We start with an antibody Fv that has no settled way of sitting on its target: the modelling cannot place it with any confidence. The target is Protein S100 from Percomorphaceae.

Here is the target sequence: MSELQTAMNTLLKVFHSYSGKEGDKFKLNKSELKKLLTTELEIVGKNGNVERLMQDLDLDKDGEVDFQEYVNFVATVTMMMDEFFQRNK

And here is the starting design: VH: EVQLVESGGGLVQPGGSLRLSCAASEFTVSDYAMSWVRQAPGKGLEWVSVILNEYLIFYADSVKGRFTISRDSSKNTLYLQMNSLRAEDTAVYYCARIERDSIAAYWGQGTLVTVSS VL: DIQMTQPPSPLFASVGDRVTITCRASQSISDGLAWYQQKPGKAPKLLIYKASNLQSGVPSRFSGSGSETEFTLTISSLQPDDFATYYCQQSYSFPLTFGQGTKVEIK

In silico complex, binder last:
């Protein structure tokens, strides 16, 4: 299995391991999302940074986060990291 | 000319706290990734922390949970809050401005932190 | 974490020597490597970024080469000002890591 496909499978597994614990098993409530982010993305999970990021990306709206919103969030954070390691001008 | 000036170092007992400051001039501190790097006496360089933006902060494993990097745009100053200090945190602490290629082109002259029981 | 390994210090040399310092990464870092020079009591100074690019204001006797896992810093003709410790640093992924340093001392 390629590295990219492994990454995609991991992204799925991580989401469902948190969404499957309470409430709607196919969505994350705010508590589950915060726990996922603080546990799996330690780079954003400390000292209130996670809650501000959730707010600024509209992930803390009423209701729950579905898989599409989670993937968009992960992509956004990945793009922020890529800007830091920019390889060309 | 870009300048970085560290302050706040000193002698502290194990378990104590210090806050280091890094005053920046000729650029806005919030426009760049900023980093702390330390060097124990007679030893090599060790990366401590970087703040990329308001959302993304990275720490070395050796300081996670004890140290907090932050910045104050109104004072154009980078901070390192160091709690639960240990003897192994004894070092000269440098602040650095990080360029887009993750390199440190501008460094302060450092401030010494001594943690002694 | 990506470990950066430099040869044991010190490296003894004379003025005029060609000096080569190596740095090895525990995994590929493409060209994401910087070299720093540090003299006692001073902050590090950036010499080379992205493996081979000379930082502004650095003398042309310094050069960098390599990619992936093996990198070198070369001083074509050592000058008195070049006796110092040299660190490589990977700039590819977090956590950022430095080599242990290589001290160039007078023979």
């Amino acid at each position: 299995m390629s590295e990219l496909q492994t990454a995609m499978n991991t992204l799925l597994k991580v989401f469902h391991s948190y969404s499957g614990k309470e409430g709607d098993k196919f969505k994350l409530n705010k508590s589950e999302l915060k726990k996922l982010l603080t546990t799996e993305l330690e780079i954003v999970g400390k000292n209130g940074n996670v809650e501000r990021l959730m707010q600024d990306l509209d992930l803390d709206k009423d209701g729950e986060v579905d898989f599409q919103e989670y993937v968009n969030f992960v992509a956004t954070v990945t793009m922020m990291m890529d800007e830091f390691f920019q390889r060309n001008k | 000319e870009v300048q970085l000036v560290e302050s706040g170092g000193g002698l502290v007992q194990p378990g104590g706290s210090l806050r280091l400051s890094c005053a920046a001039s000729e650029f806005t501190v919030s426009d760049y990734a900023m980093s702390w790097v330390r060097q124990a006496p007679g030893k090599g360089l060790e990366w401590v922390s970087v703040i990329l933006n308001e959302y993304l902060i990275f720490y070395a494993d050796s300081v996670k949970g004890r140290f907090t990097i932050s910045r104050d745009s109104s004072k154009n100053t980078l901070y390192l809050q160091m709690n639960s200090l240990r003897a192994e945190d004894t070092a000269v602490y440098y602040c650095a401005r990080i360029e887009r290629d993750s390199i440190a082109a501008y460094w302060g002259q450092g401030t010494l932190v001594t943690v002694s029981s | 974490d990506i470990q950066m390994t430099q040869p044991p210090s010190p490296l003894f040399a004379s003025v005029g020597d060609r000096v080569t310092i190596t740095c090895r990464a525990s995994q590929s870092i493409s060209d994401g490597l910087a070299w720093y020079q540090q003299k006692p009591g001073k902050a590090p100074k950036l010499l080379i970024y992205k493996a081979s690019n000379l930082q502004s204001g650095v003398p042309s006797r310094f050069s960098g080469s390599g990619s992936e896992t093996e990198f070198t810093l070369t001083i074509s003709s050592l000058q008195p000002d070049d006796f110092a410790t040299y660190y490589c640093q990977q700039s590819y992924s977090f956590p950022l890591t430095f080599g242990q340093g290589t001290k160039v001392e007078i023979k």

Every structure and outcome here is computed rather than measured, so any verdict on binding is a prediction drawn from scoring a modelled interface. Binder residues carry VH or VL, unprefixed residues belong to the target, and numbering runs sequentially along each chain. Each mutant is built on the best design so far, the incumbent, and compared with it.

Our first mutant, VH I57A, scores above the starting design. The Fv now has a credible pose, in which the backbone of this CDR-H2 alanine hydrogen bonds to the backbone of the target's E42. That bond needs no side chain, so perhaps the branched isoleucine was keeping the two loops apart. This becomes the incumbent.

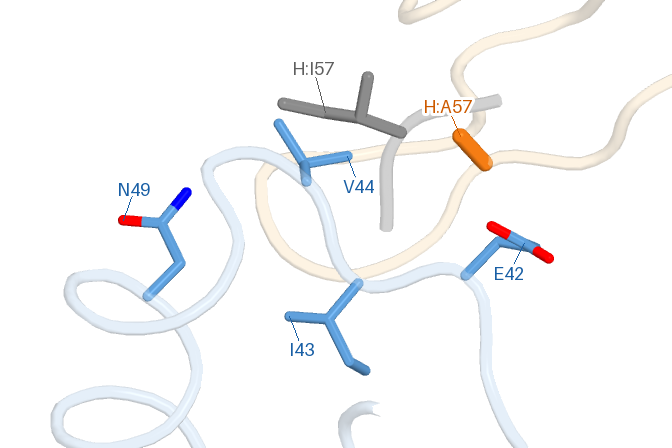
VH I57A beside target E42, I43, V44 and N49, with the old side chain in gray, the new one in orange and the target's residues in blue. The close-ups each come from a single predicted structure, whose polar contacts are dashed; the text goes by what most predictions agree on, which may be fewer bonds.

VH D101E, in CDR-H3, scores about level with the incumbent. The aspartate only grazes F85, Q86 and K89, and the longer glutamate likewise skims the stretch from F84 to R87. The extra reach finds no firm partner, and the aspartate stays.

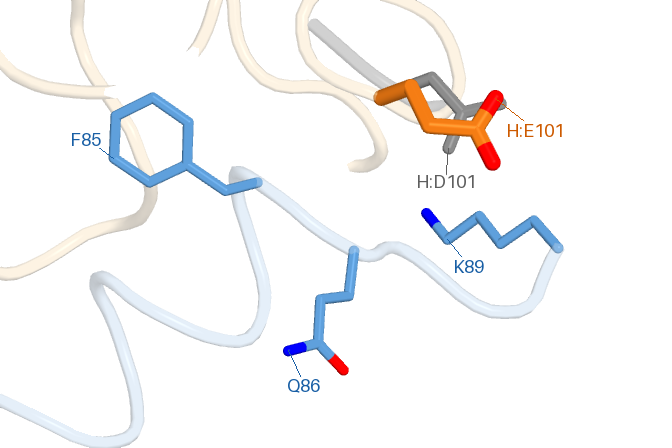
VH D101E with target F85, Q86 and K89.

Next door, VH S102W is predicted to be severely damaging. The serine lies against F84 and hydrogen bonds to its backbone, whereas with tryptophan the Fv can no longer be placed reliably. The likely reading is that this close approach leaves no room for a double ring.

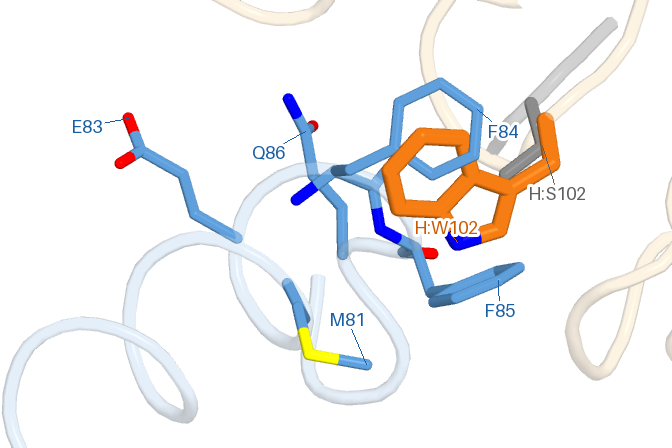
VH S102W laid onto the earlier design's pose, with target M81, E83, F84, F85 and Q86.

Over in CDR-L3, VL F94Y scores below the incumbent. The phenylalanine nestles against M81, F84 and F85, and adding just a hydroxyl makes the pose uncertain. A polar tip is probably costly to bury in such an oily patch.

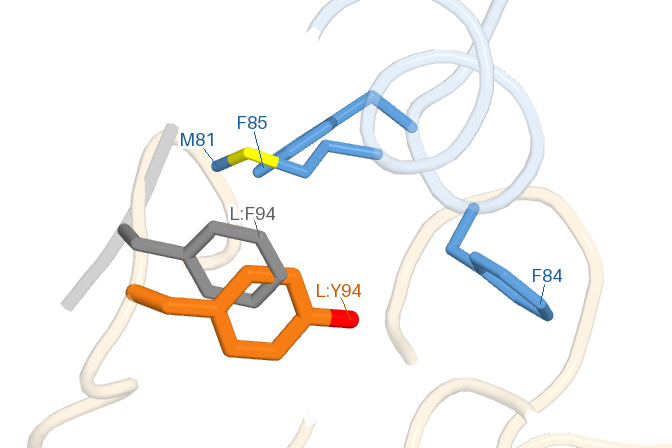
VL F94Y with target M81, F84 and F85.

The pair VH D101S + VL S93L is predicted to bind better. VH S101 brushes F84 and F85, where the aspartate brushed F85, Q86 and K89, and VL 93 grazes F85 before and after. Shedding a charge or adding a nonpolar group near those rings might help, but such faint contacts do not explain the gain or tell us which swap supplies it. Both are carried forward.

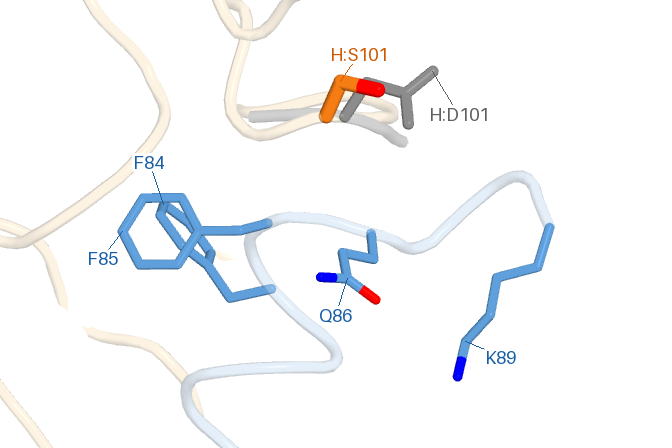
VH D101S with target F84, F85, Q86 and K89.

VL L93W scores below this new incumbent. For all its size, the tryptophan makes only the glancing contact with F85 that leucine does. Elsewhere VH Y55 gains packing against M80, so the contacts offer no clear reason for the drop. Leucine stays.

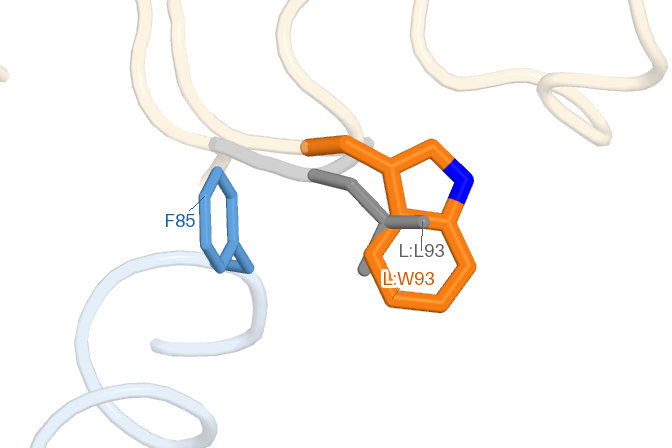
VL L93W beside target F85.

Back in CDR-H2, VH Y55L + VH Y59R is predicted to be advantageous. The tyrosine at VH 55 leans on R52 and L53 and hydrogen bonds to D56. Leucine gives up R52 and D56, keeps L53 and reaches M80, while the backbone bond to V44 survives. At VH 59, arginine lies along E42 as tyrosine did and adds a salt bridge to it, and VH A57 now rests against E42 too. Either the more hydrophobic packing or the charge pairing could be responsible, and both swaps join the incumbent.

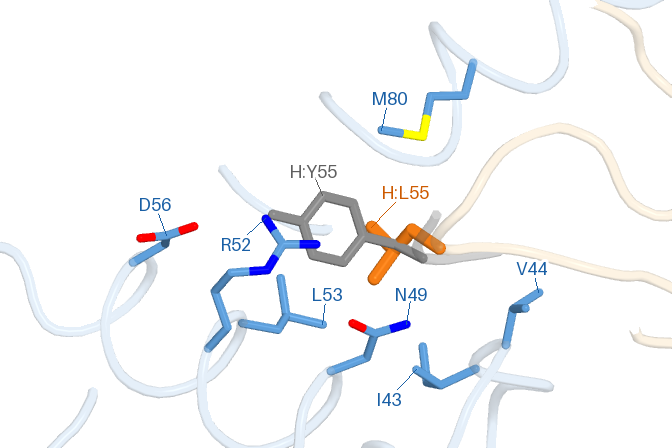
VH Y55L among target V44, R52, L53, D56 and M80.

VL S91A is predicted to be tolerated, with little change either way. Serine and alanine both sit at the fringe of F85, which suggests the hydroxyl contributes little. VH S102 picks up a hydrogen bond to the F84 backbone, but with no overall gain the incumbent stands.

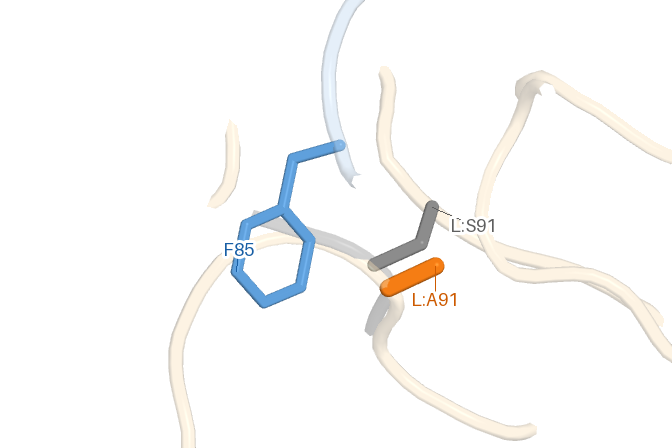
VL S91A beside target F85.

VH L56V + VH R100L is predicted to bind worse. Valine still meets V77 as leucine did, but VH 100 loses its packing against N88 and finds no lasting replacement. The backbone bond between VH A57 and E42 also disappears. A beta-branched valine might disturb its neighbor, or the arginine's reach might be missed; we cannot separate the two, and neither swap is kept.

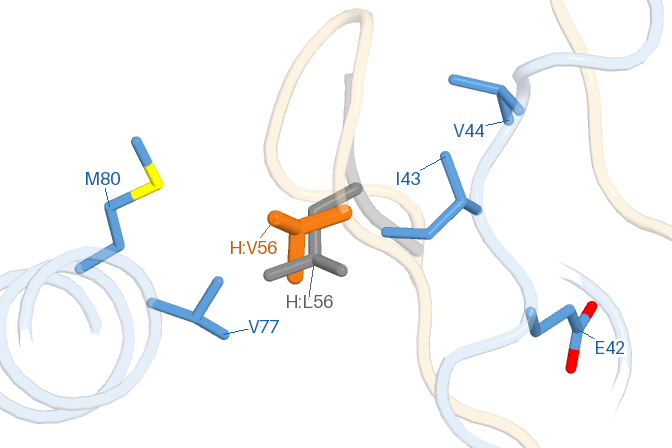
VH L56V with target E42, I43, V44, V77 and M80.

With VH E54A + VL L93I, the design scores about the same. VH 54 hydrogen bonds to N49 through its backbone, which alanine can do as well as glutamate. The isoleucine remains peripheral, grazing F85 and now R87. The incumbent is unchanged.

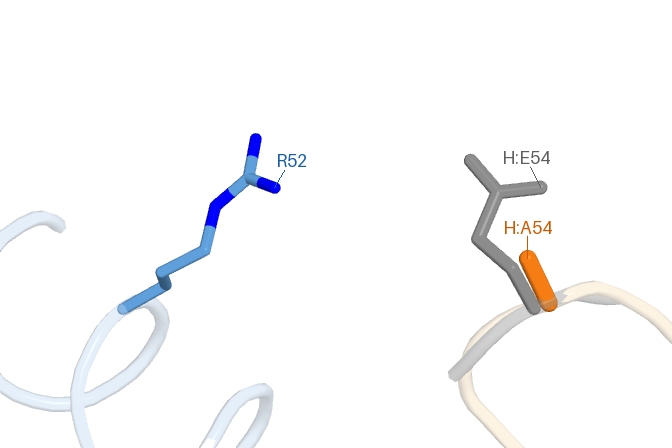
VH E54A near target R52.

VH L52F scores far below the incumbent. Both side chains press against F84, so the contacts alone do not account for a loss this large. One possibility is that a rigid ring fits poorly in a space that suits leucine, which we keep.

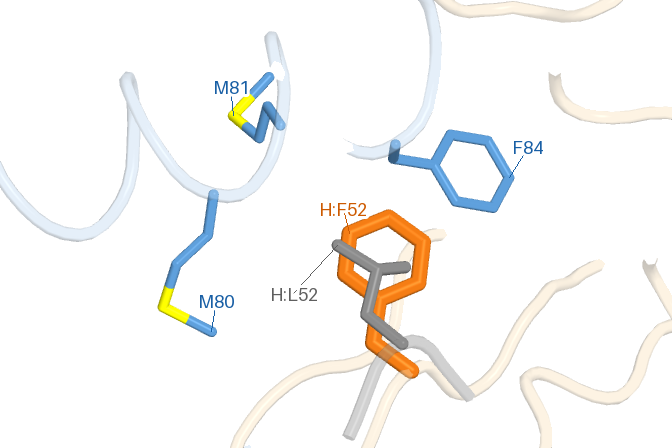
VH L52F with target M80, M81 and F84.

VL Y92V is predicted to bind about as well as the incumbent. Tyrosine and valine each make only marginal contact with F85, so the ring seems to add little here. The swap is not taken up.

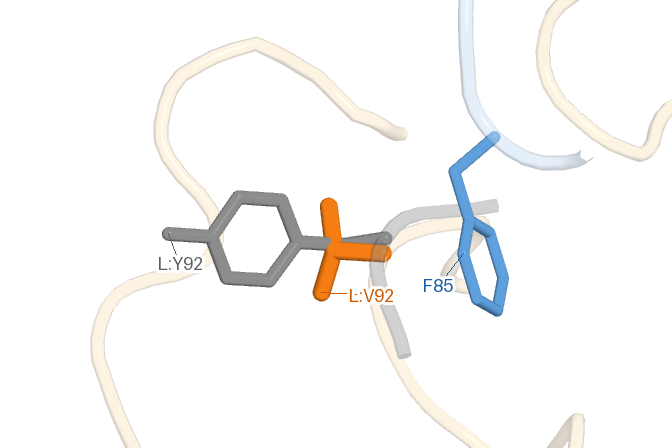
VL Y92V beside target F85.

VH L55W scores above the incumbent. Tryptophan retains the leucine's contacts with L53 and M80, along with the backbone bond to V44, and extends to I43, N49, F73 and V77. Its broad ring appears to fill a largely hydrophobic hollow between the target's loop and helices that leucine only partly occupies. This swap comes alone, so it earns the credit, and it is carried forward.

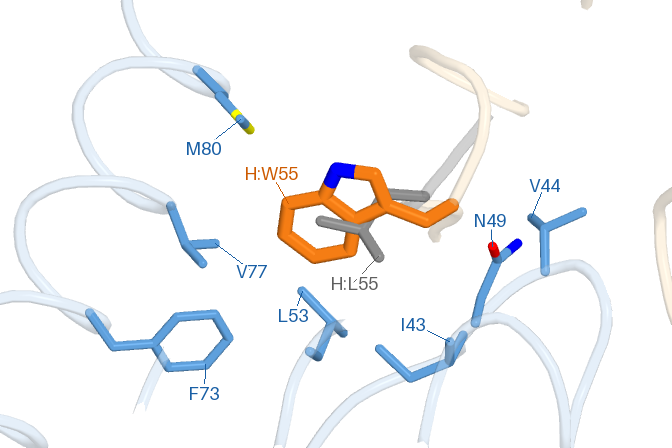
VH L55W among target I43, V44, N49, L53, F73, V77 and M80.

VH F58M + VH S102R is predicted to bind far worse. In the incumbent, VH F58 rests on M81, while VH S102 tucks against F84 and F85 and pairs backbone to backbone with F84. The mutant has no dependable pose. Given the earlier tryptophan result, bulk at VH 102 is a reasonable suspect, though losing the ring at VH 58 may matter as well.

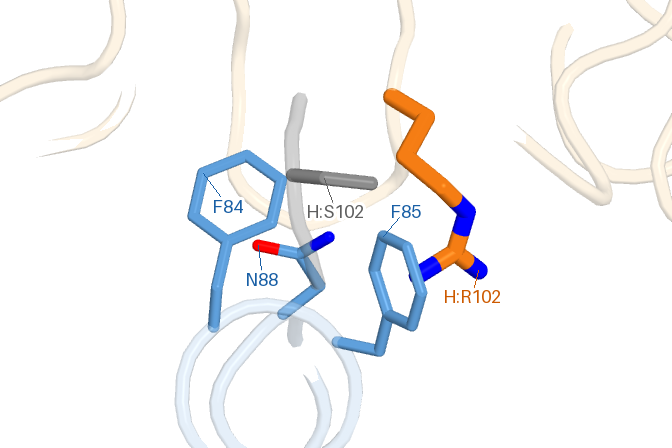
VH S102R with target F84, F85 and N88.

VL F94L is predicted to be damaging. Leucine holds on to F85 but lets go of M81 and F84, and VH S102 loses its backbone bond with F84. New hydrogen bonds, from the VH R59 backbone to E42 and from VL K50 to the R87 backbone, apparently do not compensate.

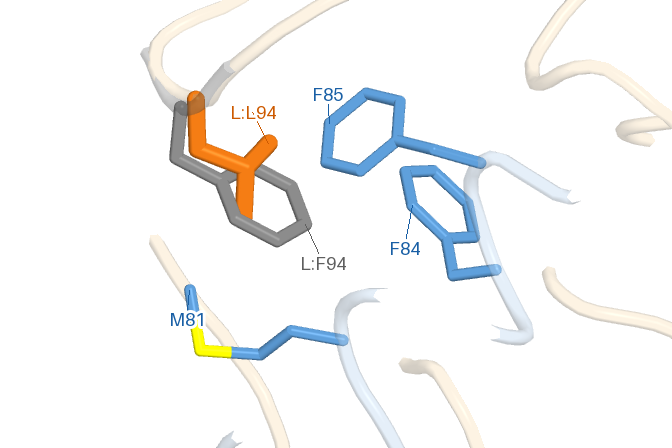
VL F94L with target M81, F84 and F85.

At the same position, VL F94I scores below the incumbent. Isoleucine also reaches only F85, leaving M81 and F84 behind. Taken with leucine and tyrosine, this suggests the site calls for both the breadth of a ring and a nonpolar edge, so phenylalanine stays.

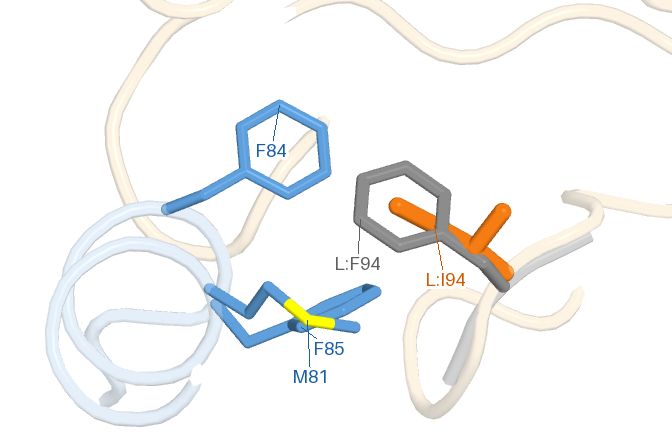
VL F94I with target M81, F84 and F85.

The best design overall therefore carries VH Y55W + VH I57A + VH Y59R + VH D101S + VL S93L. It is predicted to bind far better than the start, and its interface is modelled with confidence.

Here is its sequence: VH: EVQLVESGGGLVQPGGSLRLSCAASEFTVSDYAMSWVRQAPGKGLEWVSVILNEWLAFRADSVKGRFTISRDSSKNTLYLQMNSLRAEDTAVYYCARIERSSIAAYWGQGTLVTVSS VL: DIQMTQPPSPLFASVGDRVTITCRASQSISDGLAWYQQKPGKAPKLLIYKASNLQSGVPSRFSGSGSETEFTLTISSLQPDDFATYYCQQSYLFPLTFGQGTKVEIK

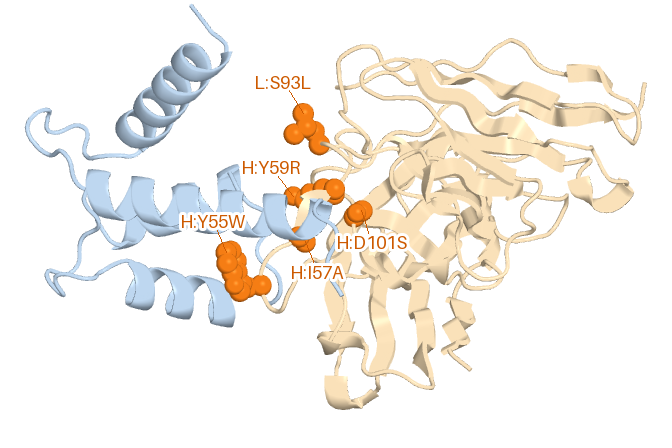
The whole final complex, with the target in pale blue, the binder in pale orange and the side chains that differ from the start as orange spheres.

So what does this target want from a binder? The predictions favor a CDR-H2 that runs along the target's E42 to V44 loop, bonded backbone to backbone through VH 55 and VH 57. They favor a large aromatic at VH 55, reaching toward L53, F73, V77 and M80, and a small side chain at VH 57. Hydrophobic VH L56 and VH F58 cover V77, M80 and M81, and arginine at VH 59 complements E42, although its benefit is seen only as part of a pair.

The other center is F84 and F85. VH A33, VH V50, VH L52 and VH I98 gather around F84, VL L96 meets F85, and VH S102 and VL F94 contact both. Here the predictions favor leucine at VH 52, a small residue at VH 102 and phenylalanine at VL 94. At the rim, serine at VH 101 and leucine at VL 93 are favored together, while VL 91 and VL 92 accept smaller side chains.

What they disfavor is bulk at VH 102, phenylalanine at VH 52, tryptophan at VL 93, and either a hydroxyl or an aliphatic replacement at VL 94. On this hydrophobic surface, a bigger side chain is expected to help only where there is a hollow for it to fill.